Mutating a minibinder against a clostridial HAD-superfamily hydrolase

The target was a HAD-superfamily hydrolase from Clostridia.

Target sequence: MNVKAVVFDLDGTLIDSKKDIAMAANKTLSELGLHTLPEDTIASFIGYGGELFIKRCIGEKNIDKFEEAFKKFKENYSELCIIHTSLFPGVEEVLEFLKKRKINIALATNKMISLSKKILKHLEVEKYFSIMLGPEDVTNRKPHPEIIEILLQNLNVRPEETLYVGDSEIDVFCGKSAGVYTCAVTYGIGDIKSIIAADPDFIITDLTKLIILLS

Starting binder sequence: MEILEIKRIPKPSGNEYIIVLYRLGENRYEATIYYRPADDDGIWRARRIRSKSPEELEEIKREFENLS

Here is the predicted structure of the unmutated complex.
Amino acid sequence: MNVKAVVFDLDGTLIDSKKDIAMAANKTLSELGLHTLPEDTIASFIGYGGELFIKRCIGEKNIDKFEEAFKKFKENYSELCIIHTSLFPGVEEVLEFLKKRKINIALATNKMISLSKKILKHLEVEKYFSIMLGPEDVTNRKPHPEIIEILLQNLNVRPEETLYVGDSEIDVFCGKSAGVYTCAVTYGIGDIKSIIAADPDFIITDLTKLIILLS
Amino acid sequence: MEILEIKRIPKPSGNEYIIVLYRLGENRYEATIYYRPADDDGIWRARRIRSKSPEELEEIKREFENLS
Repeated sequence: MNVKAVVFDLDGTLIDSKKDIAMAANKTLSELGLHTLPEDTIASFIGYGGELFIKRCIGEKNIDKFEEAFKKFKENYSELCIIHTSLFPGVEEVLEFLKKRKINIALATNKMISLSKKILKHLEVEKYFSIMLGPEDVTNRKPHPEIIEILLQNLNVRPEETLYVGDSEIDVFCGKSAGVYTCAVTYGIGDIKSIIAADPDFIITDLTKLIILLS
Repeated sequence: MEILEIKRIPKPSGNEYIIVLYRLGENRYEATIYYRPADDDGIWRARRIRSKSPEELEEIKREFENLS
């Protein structure tokens, strides 16, 4: 495997963000007079993009509140996204390793790219990324391969020279559809049975294993 | 793609396999073997074997179960 680019998912892969997301979601639900949800329930809604996330939080019978809920969530989360959110162990070490090897580092997320950049800048790792794309940059969100295809084109790398690293079946499906190598982490949001069912090329228990994998 | 079976096979050496059997379609089957050597802890690597019959996949599974 001759890797020239590594593409990362954000939530559940690089950042442990579920607490701040859940706090913003529950603040939004309370402001609308709706019942709050357990953190783990809210975390299970992460990955398919903000619209579906909010629809799942408010529930089908409250769909008439969607536009207000989505607006309020974006406002609340923009204030809360850096409160508890931290890098998973080993992220900075891996990014330094990739930089030293002159391997391109990219981000592919269903999270709003403006907030993604704010978080990564706050965590002092934005500087490592050659390119970062979110839902604003595509017509089709993950698991559709469009976001990866755009990254490959911009980096001028082939699919067989690219590793996509994520924490859920969404990422594995996305990477396989784009024809890149797929690596799933076990410590994130995704369910391990769903990850295995998506048939990734590699499964790793912590991000520092990329140093061994790519050596 | 439909998962037919997932089986974890640890070995006394510390090596470990996870075997996943898939149905890809009519007369199209796959065994994905995730292998973790004892000295490369925390990395599982996929090896894929395709077959036209589920019986061949069961033989592959038994071979991995019987490795010492």

Nothing here was measured: the structures were computed, and each effect on binding reflects how a prediction judged the interface.

The first round tried p.Tyr34Asn. In the binder's third strand, Tyr34 lay against the target's Pro200 and Ile203 and hydrogen bonded to Asp199 and the Pro200 backbone. The mutation was predicted to impair binding severely, and the starting design remained the incumbent, the best design so far. The variant could not be placed reliably on the target. Asparagine was probably too short to replace the ring and its hydroxyl.

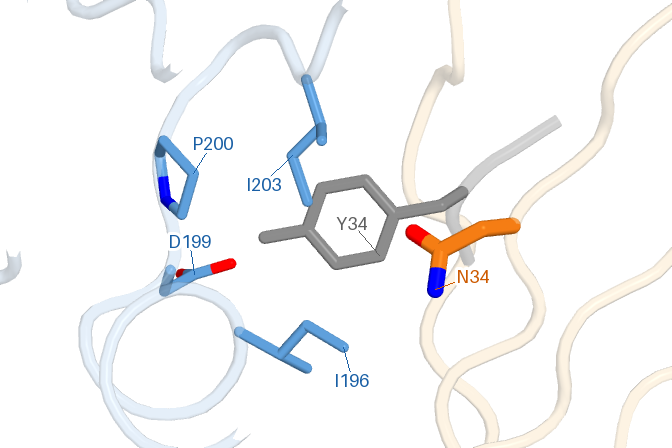
The p.Tyr34Asn site, with the old side chain in gray, the new one in orange, and target residues Ile196, Asp199, Pro200 and Ile203 in blue. Each close-up shows one of several predicted models, with close polar atoms joined by dashes; some don't hold up in repeat predictions, and the text doesn't count them.

Round two made p.Arg45Met in the fourth strand, where the arginine rested on the target's Phe202. It came out behind in the prediction, with no dependable binding pose. Methionine can cover an aromatic ring too, so arginine's longer reach or charged tip may have mattered.

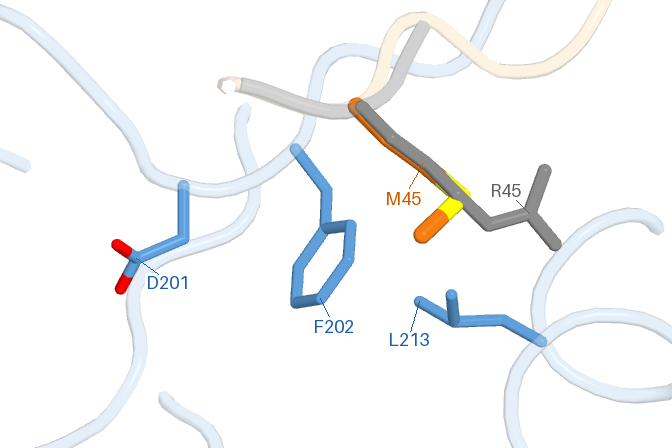
The p.Arg45Met mutation beside target residues Asp201, Phe202 and Leu213.

Round three paired p.Val20Leu with p.Gly42Val. Val20, in the binder's second strand, grazed the target's Ile196, while Gly42, in a loop, shared a backbone hydrogen bond with the target's Thr205. The modelled interface deteriorated sharply, leaving the binder's position uncertain. Valine may have strained a loop shape that suited glycine, but neither mutation was tested alone.

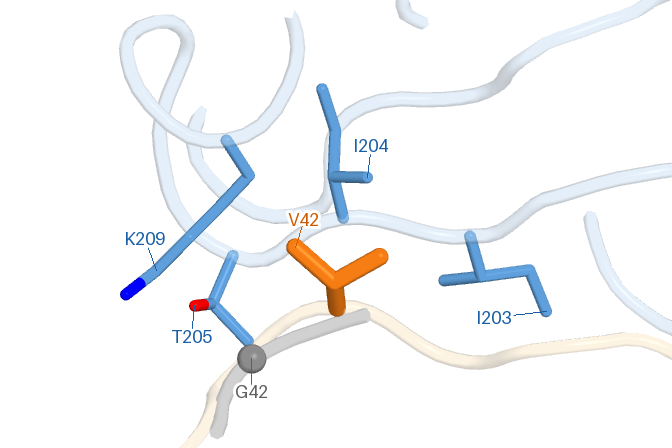
The p.Gly42Val mutation, overlaid on the incumbent's pose, with target residues Ile203, Ile204, Thr205 and Lys209.

Next came p.Glu30Met, replacing a third-strand glutamate that sat close to the target's Asp199. This was predicted to improve binding, and the variant became the incumbent. Met30 only brushed Asp199, and the binder's Tyr34 lost its hydrogen bond to that residue. The likely benefit was relief from repulsion between neighboring negative charges.

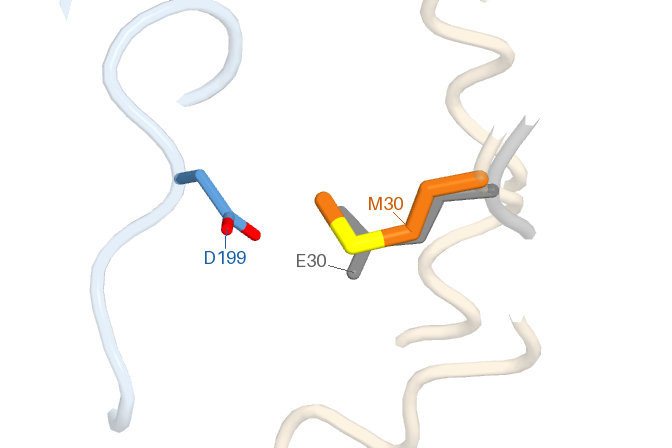
The p.Glu30Met mutation beside target residue Asp199.

Round five tested p.Arg48Lys in the fourth strand. The arginine formed salt bridges with the target's Asp199 and Asp201, hydrogen bonded to the backbone of Asp199 and Pro200, and sat near the like-charged Lys176. The variant came out far behind in the prediction. Lysine stayed near Lys176 and kept the Asp199 salt bridge but lost the other bonds, while the binder's Tyr34 regained its bond to Asp199. Charge alone apparently could not replace arginine's flat guanidinium group, which reaches several acceptors at once.

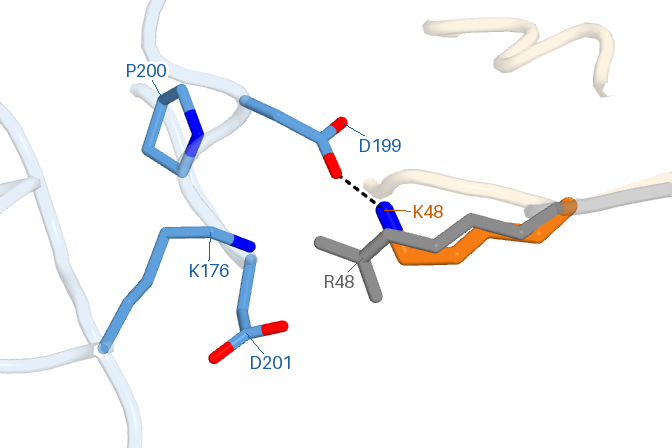
The p.Arg48Lys mutation among target residues Lys176, Asp199, Pro200 and Asp201.

In round six, p.Trp44Ile replaced a fourth-strand tryptophan that both paired with the backbone of the target's Ile203 and leaned against that residue. It was predicted to destabilize the complex greatly, and no convincing pose emerged. Isoleucine suits strands and offers the same backbone groups, so the broad indole surface was probably what went missing.

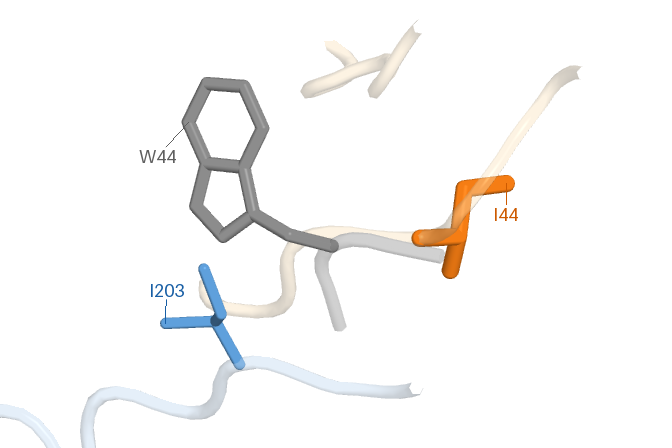
The p.Trp44Ile mutation, overlaid on the incumbent's pose, with target residue Ile203.

Round seven combined p.Tyr34Met and p.Asp41Tyr. The binder's Tyr34 still covered the target's Pro200 and Ile203 and bonded to the Pro200 backbone, while its loop residue Asp41 lightly touched the target's Lys209. Predicted binding diminished steeply, and the binder's placement was unreliable. Losing the ring at position 34 was a plausible cause, echoing round one, though the loop mutation may have contributed.

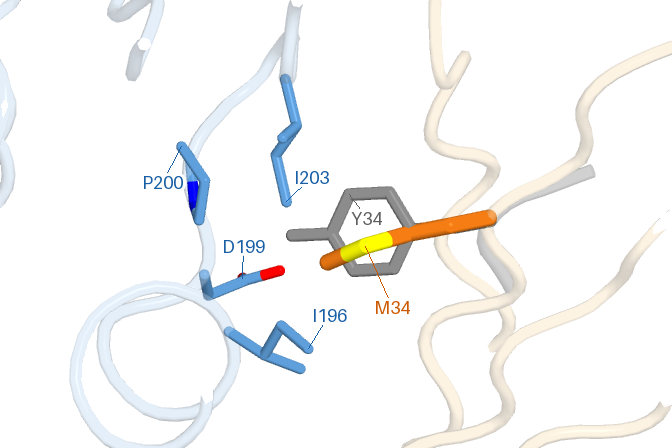
The p.Tyr34Met mutation with target residues Ile196, Asp199, Pro200 and Ile203.

Round eight introduced p.Thr32Lys, where a third-strand threonine hydrogen bonded to the target's Asp199. The modelled interface deteriorated badly, with no trustworthy pose to inspect. A positive charge near aspartate looks attractive, but the long lysine may not have fitted where a small hydroxyl had.

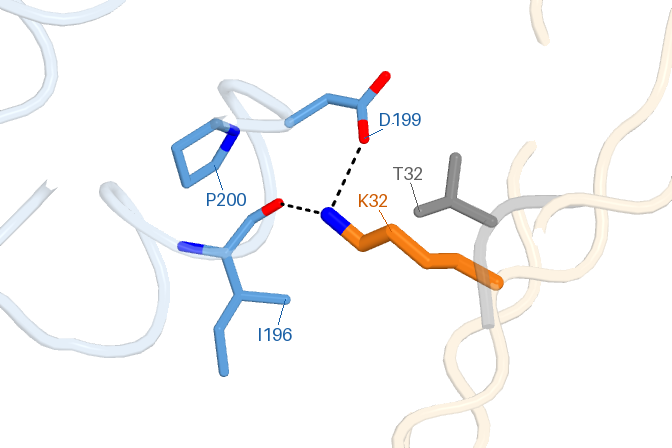
The p.Thr32Lys mutation near target residues Ile196, Asp199 and Pro200.

Round nine brought p.Leu21Phe and p.Ala46Ser. Leu21, in the binder's second strand, had no lasting target contact, while Ala46, in the fourth, nestled against the target's Asp201 and paired with its backbone. Together they were predicted to impair binding. Yet serine kept those contacts and added a hydrogen bond to the Asp201 backbone, and the binder's Val20 and Arg48 settled against the target's Ile196 and Asp199, respectively. Phe21 stayed off the interface. The contacts did not explain the decline.

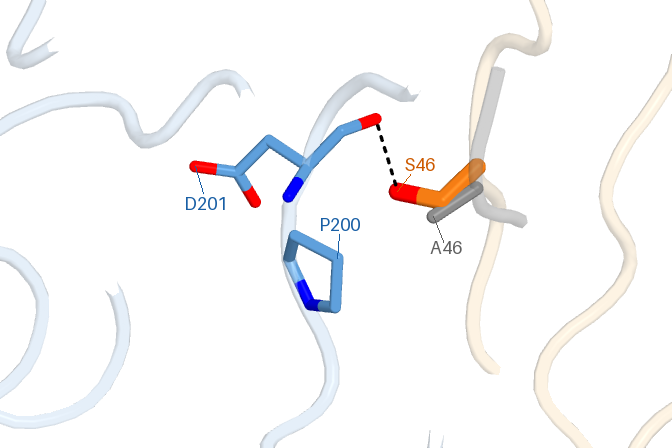
The p.Ala46Ser mutation beside target residues Pro200 and Asp201.

Round ten made p.Ile3Val, shortening a first-strand side chain that rested on the target's Ala197. It came out ahead in the prediction and joined Met30 in the incumbent. Valine touched the same alanine, so the contacts offered no clear reason.

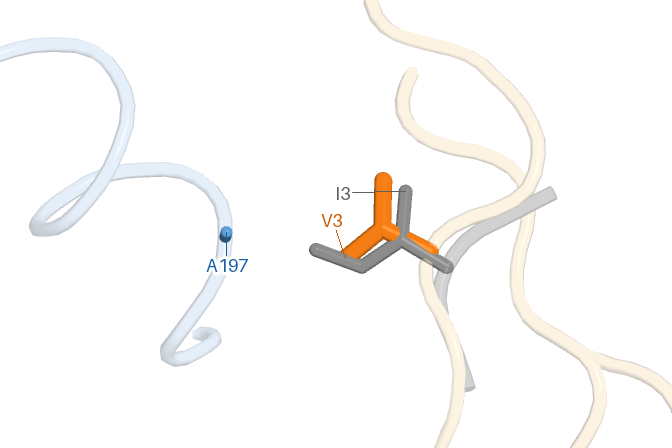
The p.Ile3Val mutation beside target residue Ala197.

In round eleven, p.Val20Ile enlarged the second-strand valine that skimmed the target's Ile196. This was predicted to diminish binding. Isoleucine made fuller contact with Ile196, so the cause was unclear, though the extra bulk may have been awkward to accommodate.

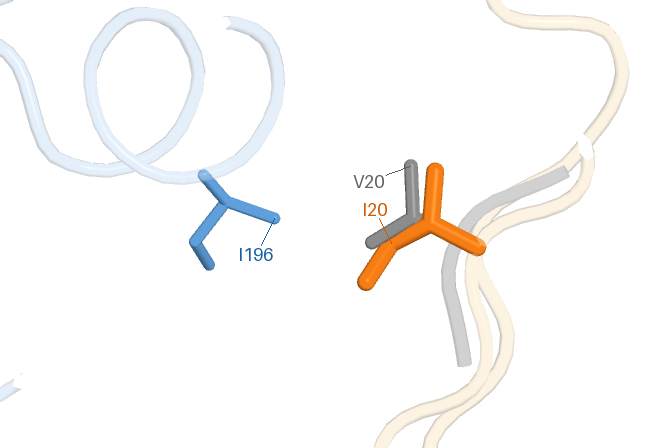
The p.Val20Ile mutation beside target residue Ile196.

Round twelve put p.Ile43Asn and p.Ala46Lys into the fourth strand. The binder's Ile43 sat among the target's Ile204, Lys209, Ile212 and Leu213, and its Ala46 paired with the target's Asp201. The variant fell far behind in the prediction and had no well-defined pose. A polar amide in a largely hydrophobic patch, or a long lysine in alanine's place, could each have been responsible.

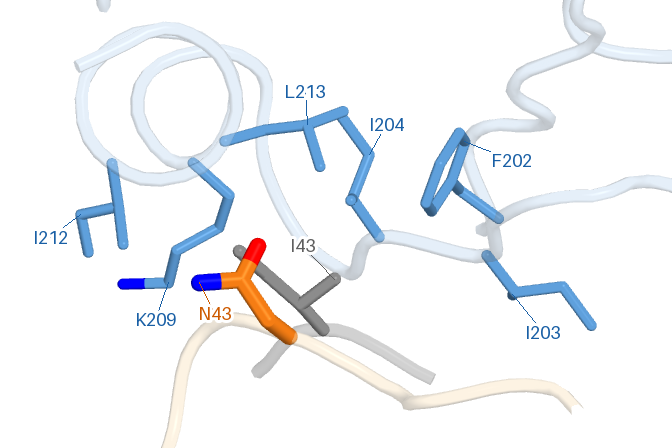
The p.Ile43Asn mutation, overlaid on the incumbent's pose, with target residues including Ile204, Lys209, Ile212 and Leu213.

Round thirteen combined p.Ile6Met and p.Asp40Glu. In the binder's first strand, Ile6 lay against the target's Ala197, while its loop residue Asp40 made no consistent contact. The pair was predicted to boost binding strongly, and both entered the incumbent. Met6 reached the target's Ile196 as well as Ala197, Glu40 grazed the target's Ile212, and the binder's Trp44 gained contact with the target's Thr205. Flexible methionine may have followed the helix surface better, although the credit could not be divided.

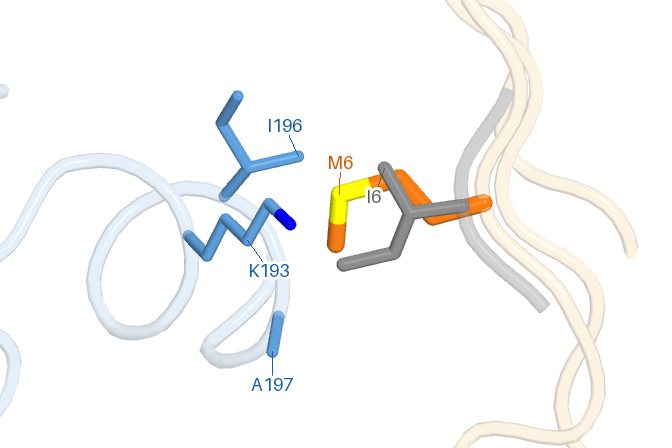
The p.Ile6Met mutation with target residues Lys193, Ile196 and Ala197.

Round fourteen tried p.Asp41Pro with p.Phe64Val. The backbone of the binder's Asp41 hydrogen bonded to the target's Lys209, and Phe64, in the binder's helix, had no regular target contact. The modelled interface improved, and both mutations were carried forward. Pro41 kept the backbone bond, and the binder's Met6 now also met the target's Lys193. Proline may have stiffened the loop helpfully, but an indirect effect from the helix was also possible.

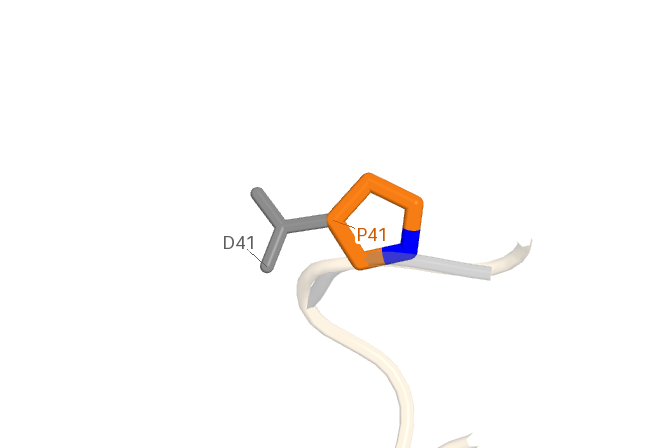
A close-up of p.Asp41Pro in the binder.

Round fifteen made p.Ser51Ala at a fourth-strand position with no persistent target contact. Predicted binding was essentially unchanged, and the incumbent stayed. Alanine did not engage the target either, which probably explained the indifference.

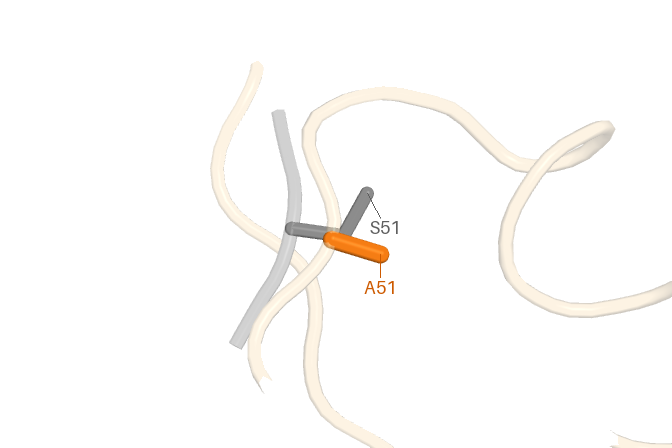
A close-up of p.Ser51Ala in the binder.

Round sixteen changed third-strand neighbors with p.Ile33Val and p.Tyr34His. The isoleucine was off the interface, while the tyrosine held the target's Pro200 and Ile203. The pair was predicted to destabilize the complex. Val33 remained uninvolved, and histidine kept the Pro200 backbone bond and Ile203 contact but no longer lay against Pro200. The binder's Tyr22 and Thr32 lost their hydrogen bonds to the target's Ile196 and Asp199, respectively, with Thr32 now simply resting on Asp199, and its Val3 left the target's Ala197. The smaller ring may have shifted the sheet, though p.Ile33Val could also have played a part.

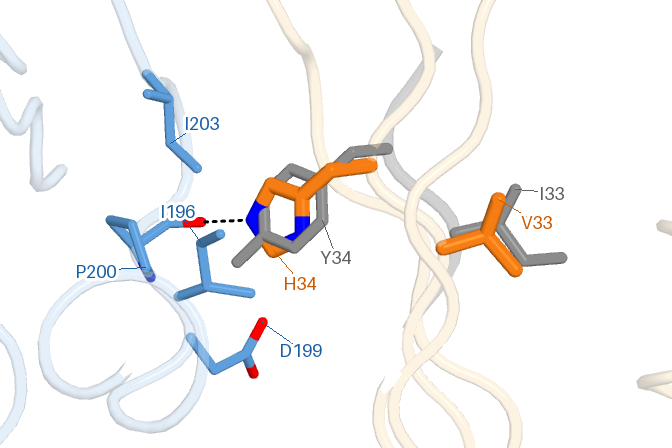
The p.Tyr34His and p.Ile33Val mutations with target residues Ile196, Asp199, Pro200 and Ile203.

Round seventeen tested p.Ser53Asn, at a loop serine without a stable target contact. The variant came out about level in the prediction and was not kept. Asparagine likewise found no partner on the target, suggesting that this polar swap mattered little.

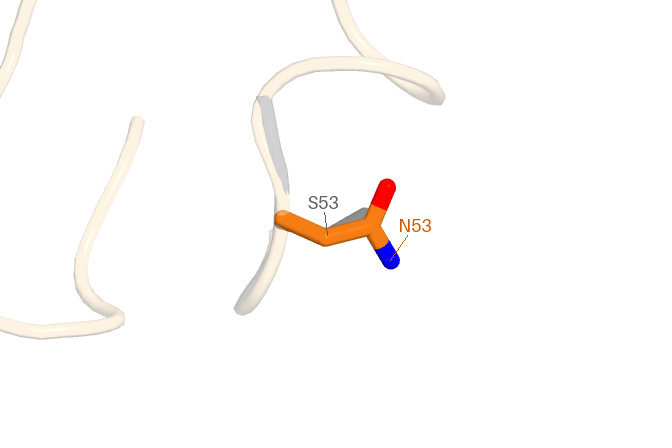
A close-up of p.Ser53Asn in the binder.

The best design overall was the incumbent from round fourteen, carrying p.Ile3Val, p.Ile6Met, p.Glu30Met, p.Asp40Glu, p.Asp41Pro and p.Phe64Val. It came out far ahead of the start in the prediction, with a confidently modelled interface.

Its sequence: MEVLEMKRIPKPSGNEYIIVLYRLGENRYMATIYYRPADEPGIWRARRIRSKSPEELEEIKREVENLS

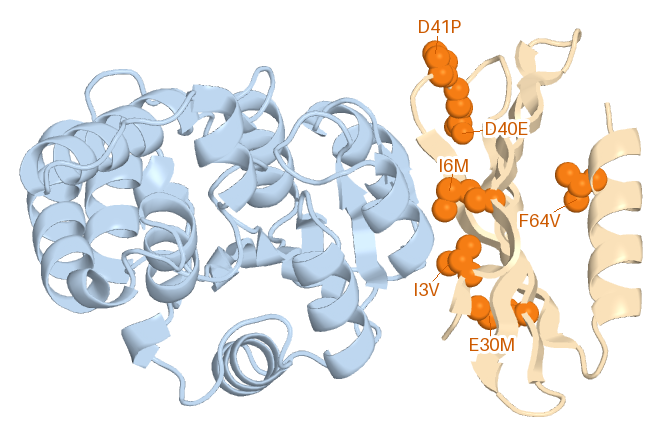
The whole final complex, with the target in pale blue, the binder in pale orange and side chains that differ from the start as orange spheres.

The predictions favored a binder whose Gly42, Trp44 and Ala46 paired backbone to backbone with the target's Thr205, Ile203 and Asp201. Along that edge they preferred a large aromatic at binder position 44 and arginine at 45, over the target's Phe202. Glycine at 42, hydrophobic isoleucine at 43 and small alanine at 46 also looked worth keeping, though that evidence came from paired mutations. Around the target's acidic loop, Asp199 to Asp201, they favored the binder's Arg48 for its salt bridges and hydrogen bonds, Tyr34 for its ring and hydroxyl, a small polar Thr32 and an uncharged Met30. Against the target's helix at Lys193, Ile196 and Ala197, the best design offered nonpolar Val3 and Met6, with Tyr22 bonding to the backbone. The things to avoid, by these predictions, were an acid at binder position 30, lysine at 32 or 48, smaller replacements for the aromatics at 34 and 44, and extra bulk at 20.